# Substitutions in a minibinder against a GLPGLI family protein

Target, a GLPGLI family protein from Cyclobacteriaceae: MKKHILAIMACLLLSFISQQTEEAAIIYSTKVNMHKRIPEDRQEMKQMVPEFNITKNILLFNENESLYKSLPEEENPFDPSSGGNRIMIRTVSPNETYLDRDESLVTHLREFMGKKYLIKKEQNLIPWKLEQDTKEVQGFLCKSASYIDENQREIRAWYTEDIRVSLGPESYHGLPGLILEVAINDDDMVISADKIEWRTLKKNEIKAPKGGQEVSEEEYMAMIEEQMKSMGMQPQGSGGFRMIIRN

Starting binder, 91 residues: MKFKIDFDFSEAIMASPEGFKILQELIQEFKKELEKNNEDEVELNFKVIDYDSSEDYSDEEIKEAFLEVVAEFVKDYPQFKRVYEVLKELE

Structure prediction before any mutation:
């Protein structure tokens, strides 16, 4: 009896310890279908552009913070979307998204016309509609959720309750589990987890981005608006612009 | 006649020097073609989407994004085909 009770308690402790492991590195691939953007009567352009553009990003998280940043593009000989003999040379993006999970405060590192900015804002609420579909991603059973974003794009996320962190790629979050895949307008763009590394993060592996002028979200959008106005564009509210060119 | 063309671009495209250059050329070429074809106006609409994206675009990807939209537009309005041709050859 004591042996069975000790074994049951040991199993429960191991399960509890596993659920308390709050550090990981998740490698995501973003796959953009470049050929869907080519008009049907322009087939010669398909010979000049790979079918898919694939970039990689890493999500790092611990109990208190997360960081999402780009990784250098790697050739994948087993992925037909790599294009085989069509390799695009990509500059490593300076863009980073840092989250203080305790304060729900986001810091975006962005570049505007060659200069770096730190955009600080509160984490927004995403109006997810939970759905019934399921599938496996990286061996985890995932549930789906979707919403229409402010840009009228249909966003579908696949999240696993087996990893109970309300995080995901880019700024997607707010589901009762880790988002392992995001599809934007069906397969126009798909962000998918390639690899999940359960490890203790190195000291300073997550760092809040530095080296930019601090601005609010409103200030950053105003900079874009000012640039568009300098070209004769008229703001349309909610971030849109219009220009009428007359004869 | 009056025409309308819509661009739904990532913030990264609109914030880039290449995007700015292509847009300036686009505006100039539309103005030339309106006069040449005796057309009244064209309305350019831009929706800057998703500044949250960590995406970074090459100059070629930015040019392709503009070409895709213009190609669809000139499919419907061939009198503006010159705009596409100039943009395509822009280096």
């Amino acid at each position: 009896m004591k042996k069975h009770i000790l074994a049951i308690m040991a199993c429960l402790l191991l399960s509890f310890i596993s659920q308390q492991t709050e550090e990981a590195a998740i490698i995501y691939s973003t796959k953009v279908n470049m050929h869907k953007r080519i008009p049907e009567d322009r087939q010669e352009m398909k010979q000049m552009v790979p079918e898919f553009n694939i970039t990689k990003n890493i999500l790092l998280f611990n109990e208190n913070e997360s960081l999402y940043k780009s990784l250098p593009e790697e050739e994948n000989p087993f992925d037909p979307s790599s294009g085989g003999n069509r390799i695009m040379i990509r500059t490593v993006s300076p863009n980073e998204t840092y989250l203080d999970r305790d304060e729900s405060l986001v810091t975006h590192l962005r570049e505007f016309m060659g200069k770096k900015y730190l955009i600080k804002k509160e984490q927004n609420l995403i109006p997810w509609k939970l759905e019934q579909d399921t599938k496996e991603v990286q061996g985890f059973l995932c549930k789906s959720a979707s919403y229409i974003d402010e840009n009228q794009r249909e966003i579908r996320a696949w999240y696993t309750e087996d990893i109970r962190v309300s995080l995901g790629p880019e700024s997607y979050h707010g589901l009762p589990g880790l988002i392992l895949e995001v599809a934007i307008n069906d397969d126009d763009m798909v962000i998918s987890a390639d690899k999940i590394e359960w490890r203790t993060l190195k000291k300073n592996e997550i760092k809040a981005p530095k080296g930019g002028q601090e601005v609010s979200e409103e200030e950053y959008m105003a900079m874009i608006e000012e640039q568009m106005k300098s070209m004769g564009m008229q703001p349309q509210g909610s971030g849109g612009f219009r220009m009428i060119i007359r004869n | 006649m009056k025409f309308k063309i819509d661009f739904d671009f990532s913030e990264a495209i609109m914030a880039s020097p290449e995007g700015f250059k292509i847009l300036q050329e686009l505006i100039q070429e539309f103005k030339k073609e309106l006069e040449k074809n005796n057309e009244d106006e064209v309305e350019l609409n831009f929706k800057v989407i998703d500044y949250d994206s960590s995406e970074d675009y090459s100059d070629e990807e930015i040019k392709e994004a503009f070409l895709e939209v213009v190609a669809e537009f000139v499919k419907d309005y061939p009198q503006f085909k010159r705009v596409y041709e100039v943009l395509k050859e822009l280096e």

The binder's second strand pairs with the target strand around Phe241 to Ile245, and its first two helices meet a methionine-rich surface. Binder loop 50–56 lies among polar target residues, while the third helix reaches target Arg37 and Pro39.

All structures and outcomes here are computed, with nothing measured in a lab. Each mutant is made from and compared with the working design, the best so far. Residues are the binder's unless marked as the target's.

## Tyr51 to Lys

Loop residue Tyr51 rests against target Glu217 and Met221. What is the call on lysine: keep, cut or indifferent?

Prediction: Keep; modelled binding improves greatly. Lys51 forms a salt bridge with target Glu150, and nearby Glu55 and Asp56 gain contacts. A positive charge probably suits these acidic surroundings.

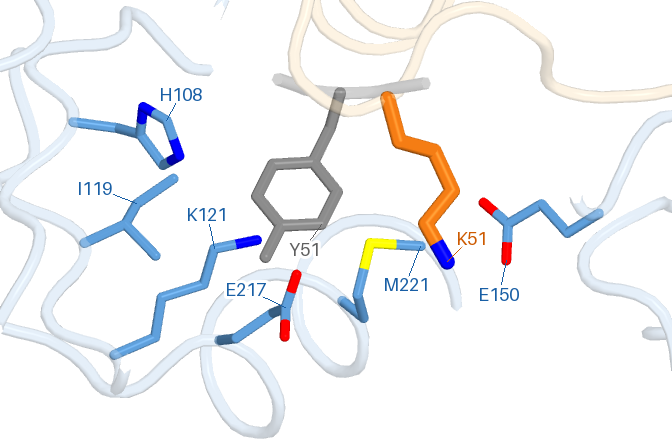
Tyr51 to Lys, old side chain gray and new orange, with target residues including Glu150, Glu217 and Met221 in blue. Throughout, dashed lines are the polar contacts of just the one model drawn; some don't hold up in repeat predictions, and the text doesn't count them.

## Ala15 to Ser

Ala15, in the first helix, touches target Phe112 and shares a backbone hydrogen bond with target Met113. Would serine leave binding unaffected?

Prediction: No, computed binding drops sharply, so alanine stays. Serine retains both contacts, which leaves the drop largely unexplained. Its hydroxyl may be costly to bury beside an aromatic ring.

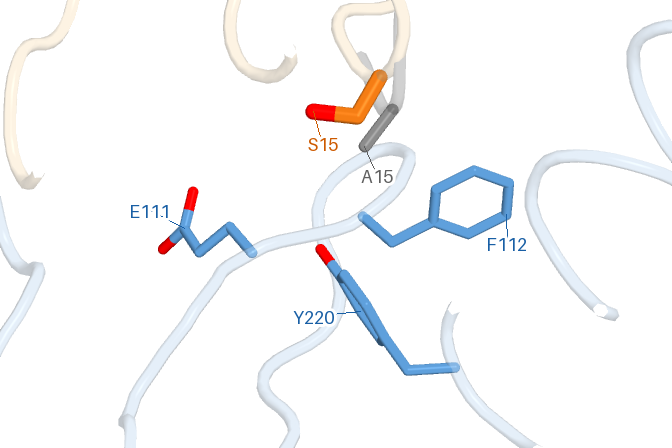
Ala15 to Ser beside target Glu111, Phe112 and Tyr220.

## Phe20 to Met

Phe20, in the second helix, meets target Met113, Gln227, Met228 and Met231. What does methionine do to affinity?

Prediction: It leaves expected affinity about the same, and Phe20 stays. Met20 reaches all but target Met231, suggesting that a flexible hydrophobic chain can replace the ring.

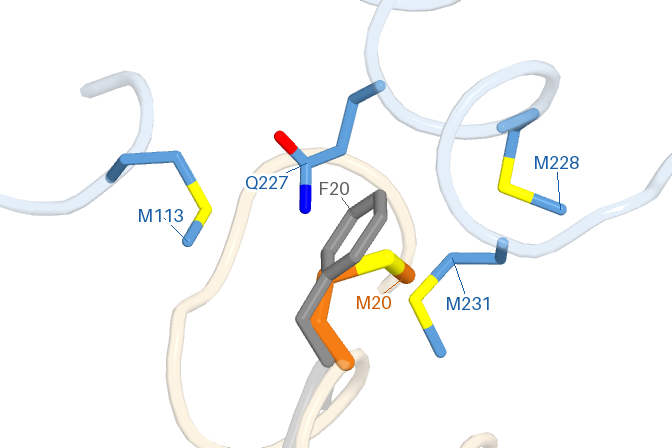
Phe20 to Met among target Met113, Gln227, Met228 and Met231.

## Asp40 to Asn and Glu61 to Asp

Loop residue Asp40 bonds backbone to backbone with target Asn247. Glu61, in the third helix, hydrogen-bonds to target Thr91. Keep, cut or indifferent?

Prediction: Cut; modelled binding is much worse. Asn40 retains its bond and Asp61 forms a salt bridge with target Arg90, but Ser53 and Ser54 lose backbone bonds to the target. Disturbing that loop may be the cost, though neither substitution can be singled out.

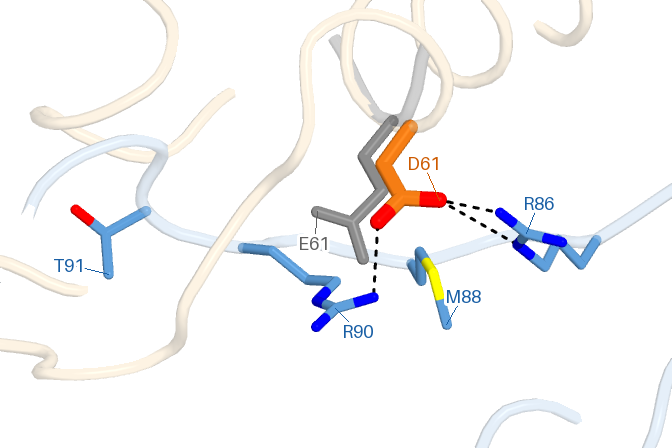
Glu61 to Asp near target Arg86, Met88, Arg90 and Thr91.

## Pro17 to Glu

Pro17, in the second helix, leans on target Met113. Is it true that glutamate would leave binding unaffected?

Prediction: No, computed binding rises, and Glu17 joins the working design. It still touches target Met113, while Val48 gains a backbone bond with target Gly239. Removing the rigid proline may let the binder settle better, but the local contacts show no clear cause.

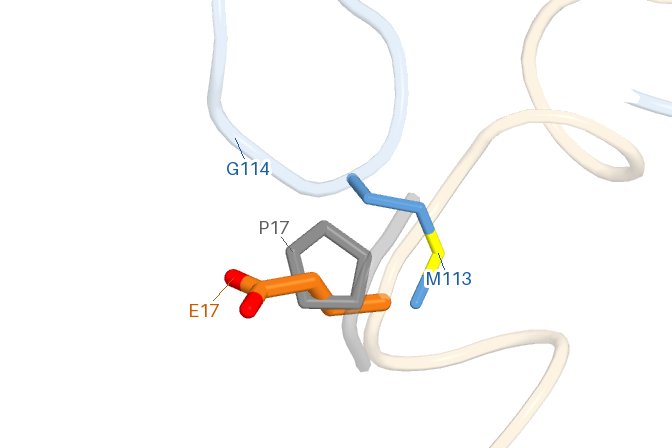
Pro17 to Glu beside target Met113 and Gly114.

## Asp52 to Leu

Loop residue Asp52 makes a salt bridge with target Lys121, a hydrogen bond with target His108 and backbone bonds with target Arg110 and Ser171. What does leucine do to affinity?

Prediction: It lowers expected affinity greatly, so Asp52 stays. Leu52 instead lies against target Ile119, Glu217, Tyr220 and Met221. This packing apparently cannot replace the polar network, even though it removes a negative charge near target Glu217.

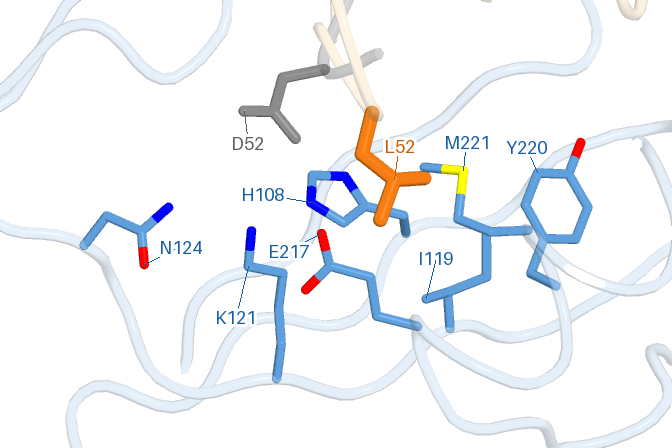
Asp52 to Leu with target His108, Ile119, Lys121 and Glu217.

## Glu35 to Asn and Leu44 to Asn

Glu35, in the second helix, grazes target Asn247. Strand residue Leu44 contacts target Met233 and Ile245 and pairs with the backbone of target Met243. Keep, cut or indifferent?

Prediction: Cut; modelled binding is far worse. The mutant cannot be placed reliably, so its contacts are unknown. Making a hydrophobic strand position polar is a plausible cause, but the two effects are not separated.

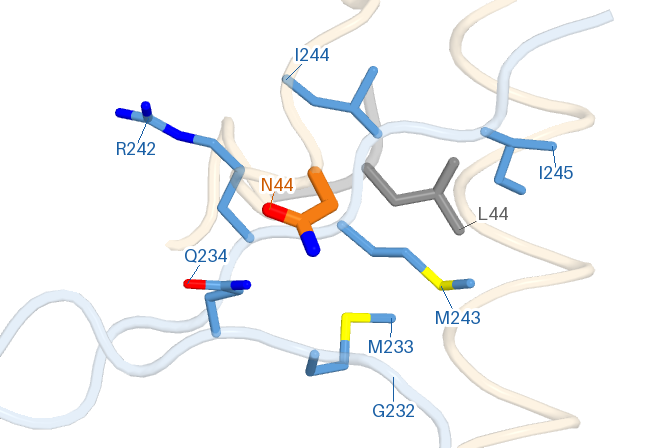
Leu44 to Asn, overlaid on the earlier design's pose, near target Met233, Met243 and Ile245.

## Glu11 to Lys and Glu41 to Ala

Glu11, in the first helix, touches target Tyr220 and Ile224. Strand residue Glu41 meets target Ile244 and forms a salt bridge with target Arg246. Would this pair leave binding unaffected?

Prediction: No, computed binding falls steeply, and both are dropped. The binder shifts: Lys11 meets target Met221, Ala41 touches target Arg246 without a salt bridge, and Ala15 loses its hold. Either charge change could be responsible.

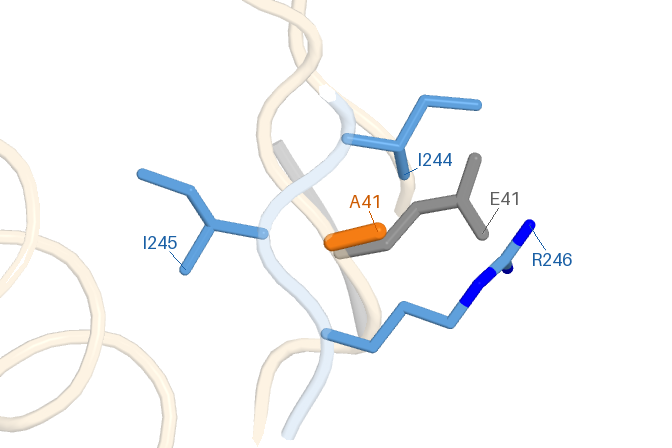
Glu41 to Ala, with the old binder overlaid on the new pose, beside target Ile244, Ile245 and Arg246.

## Ser58 to Thr

Loop residue Ser58 has no lasting contact with the target. What does threonine do to affinity?

Prediction: It leaves expected affinity essentially unchanged, and this mutant is set aside. Thr58 only brushes target Thr91, so the added methyl group probably buries little surface.

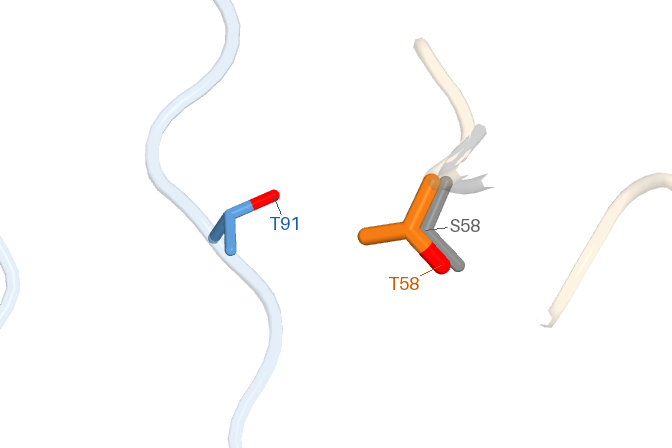
Ser58 to Thr near target Thr91.

## Phe46 to Ile

Strand residue Phe46 nestles against target Met228, Met233 and Phe241, pairing backbones with the last. Keep, cut or indifferent?

Prediction: Indifferent; modelled binding is flat, and Phe46 stays. Ile46 retains the backbone bond and the contact with target Met233. Val48 now touches target Phe241, perhaps offsetting the missing ring.

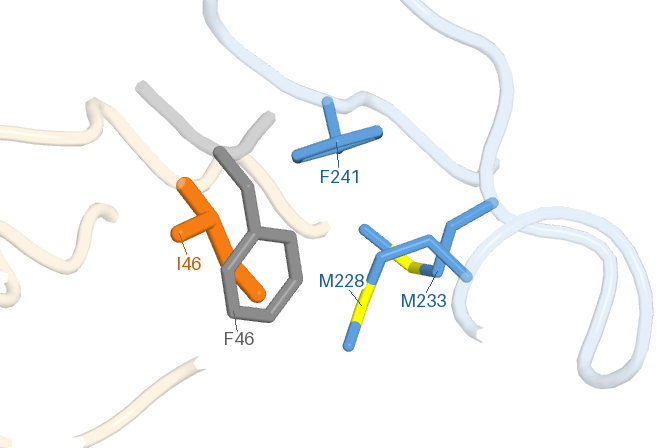
Phe46 to Ile among target Met228, Met233 and Phe241.

## Glu11 to Met and Glu43 to Tyr

Glu11 touches target Tyr220 and Ile224, while strand residue Glu43 lies along target Arg242 and Ile244. Is binding unaffected when both change?

Prediction: No, computed binding drops greatly, and both glutamates stay. Tyr43 retains its neighbours, Met11 holds only target Ile224, and Ala15 loses its backbone bond to the target. Both mutants lacking Glu11 fare badly, hinting that it matters, but neither isolates it.

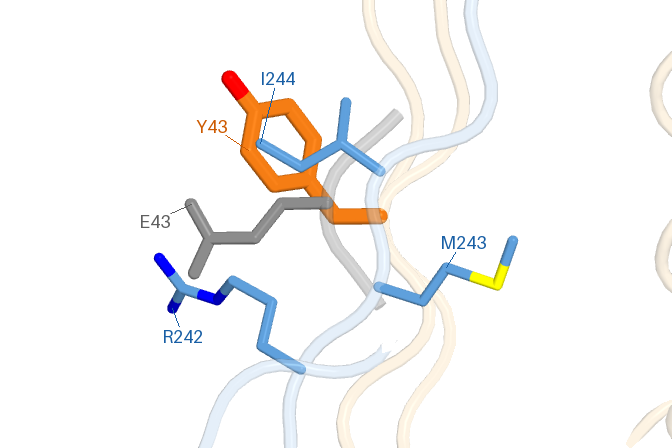
Glu43 to Tyr beside target Arg242, Met243 and Ile244.

## Leu44 to Tyr

Leu44 sits on the paired strand against target Met233 and Ile245. What does tyrosine do to affinity?

Prediction: It lowers expected affinity, so leucine stays. Tyr44 has the same partners, but Phe20 loses target Met228 and Val42 loses its packing with target Ile245. The bulkier, more polar ring may disrupt a snug hydrophobic fit.

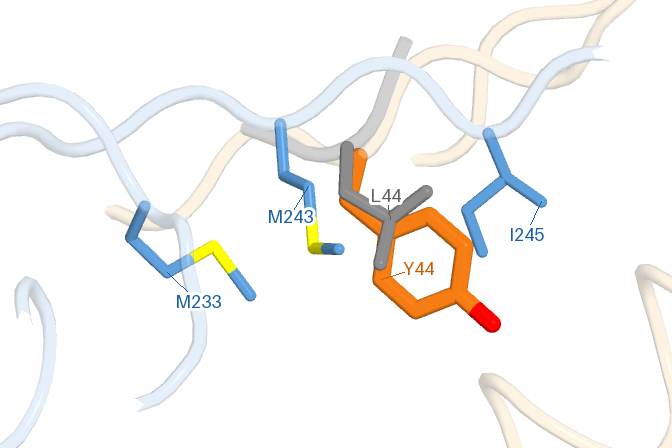
Leu44 to Tyr among target Met233, Met243 and Ile245.

## Ser54 to Gly

Loop residue Ser54 touches target Tyr68, hydrogen-bonds to target Glu170 and makes backbone bonds with target Ser93, Asn95 and Glu170. Keep, cut or indifferent?

Prediction: Cut; modelled binding worsens greatly. Gly54 retains only the bond to target Asn95, and Asp52 loses its bond to target Arg110. Losing the hydroxyl and adding flexibility probably loosen the loop.

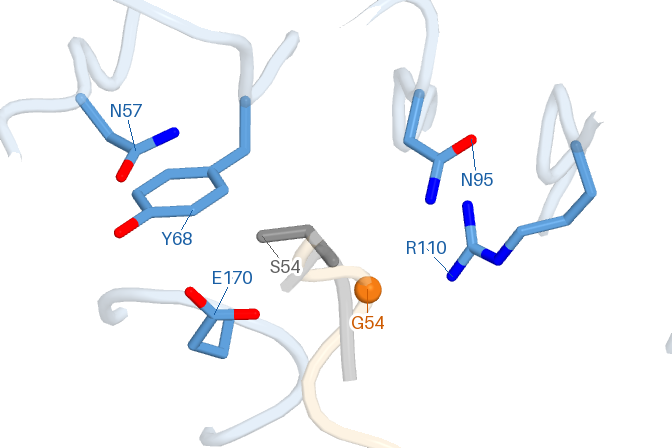
Ser54 to Gly with target Tyr68, Asn95, Arg110 and Glu170.

## Leu23 to Gln

Leu23, in the second helix, contacts target Met228, Met231 and Met233. Would glutamine leave binding unaffected?

Prediction: No, computed binding falls sharply, so Leu23 stays. The binder moves, Gln23 meets target Phe241 instead, and Ala15 loses its contacts. A polar amide likely suits the methionine cluster poorly.

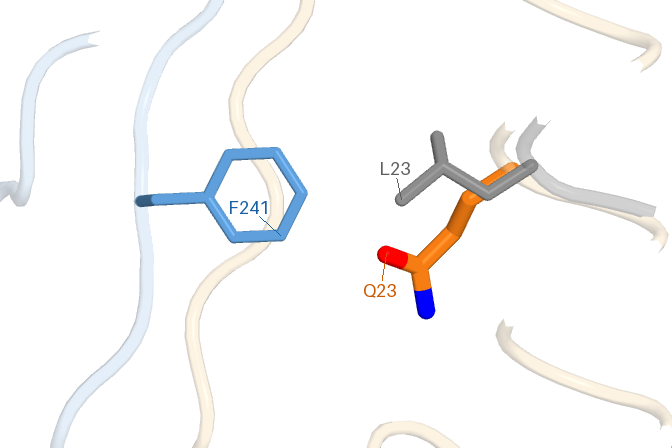
Leu23 to Gln near target Phe241, with the old binder overlaid on the new pose.

## Ser58 to Thr and Glu64 to Phe

Neither Ser58 in the loop nor Glu64 in the third helix touches the target consistently. What does this pair do to affinity?

Prediction: It raises expected affinity, and both enter the working design. Thr58 makes no stable contact, while Phe64 settles among target Met34, Ile38, Met45, Met48 and Val49. Since Thr58 alone is neutral, the gain probably comes from the ring covering this hydrophobic patch.

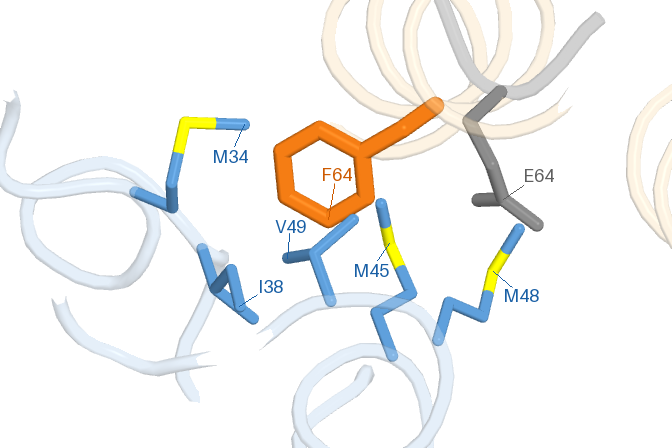
Glu64 to Phe among target Met34, Ile38, Met45, Met48 and Val49.

## Ile49 to Asn

Ile49 ends the second strand, resting against target Asn151. Keep, cut or indifferent?

Prediction: Cut; modelled binding is much weaker. Asn49 scarcely reaches target Asn151, and Glu11, Ala15 and Leu23 lose contacts, although others form. Branched isoleucine favors strand geometry and may help hold the binder in position.

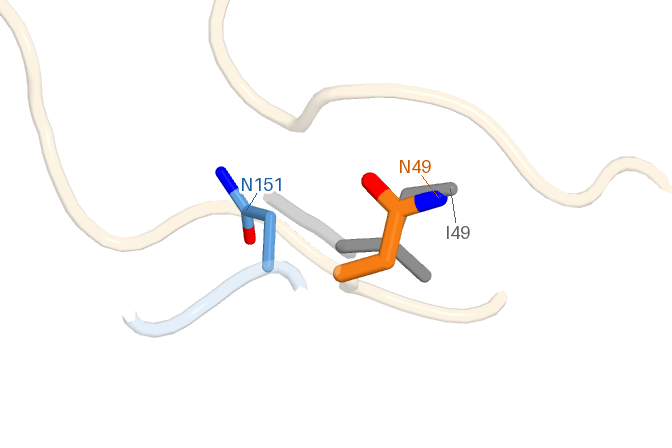
Ile49 to Asn near target Asn151, with the old binder overlaid on the new pose.

## What this target wants

The best design carries Pro17 to Glu, Tyr51 to Lys, Ser58 to Thr and Glu64 to Phe. Its interface is modelled with confidence, and its predicted binding is far better than the starting binder's.

Final binder: MKFKIDFDFSEAIMASEEGFKILQELIQEFKKELEKNNEDEVELNFKVIDKDSSEDYTDEEIKFAFLEVVAEFVKDYPQFKRVYEVLKELE

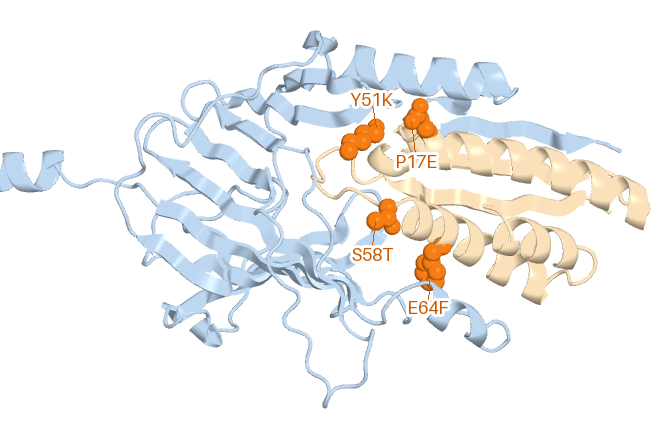
The final complex, target pale blue and binder pale orange, with side chains that differ from the start as orange spheres.

The predictions favor a paired strand flanked by hydrophobic side chains: leucine at 23 and 44 against the target's methionines, isoleucine at 49, and a small alanine at 15. Phenylalanine at 64 appears to add a second hydrophobic anchor. Position 20 tolerates methionine and 46 tolerates isoleucine, while 17 does better with glutamate than proline.

In the loop they favor polar chemistry: Asp52 for target Lys121 and His108, Ser54 for target Glu170, and lysine at 51, although its salt bridge is absent from the final model.

They argue against polar groups at 15 and 23, a bulky ring at 44, asparagine at 49, and stripping the loop of its hydrogen bonds. The acidic residues at 11, 35, 40, 41, 43 and 61 are safest retained, though the evidence for them comes only from paired substitutions.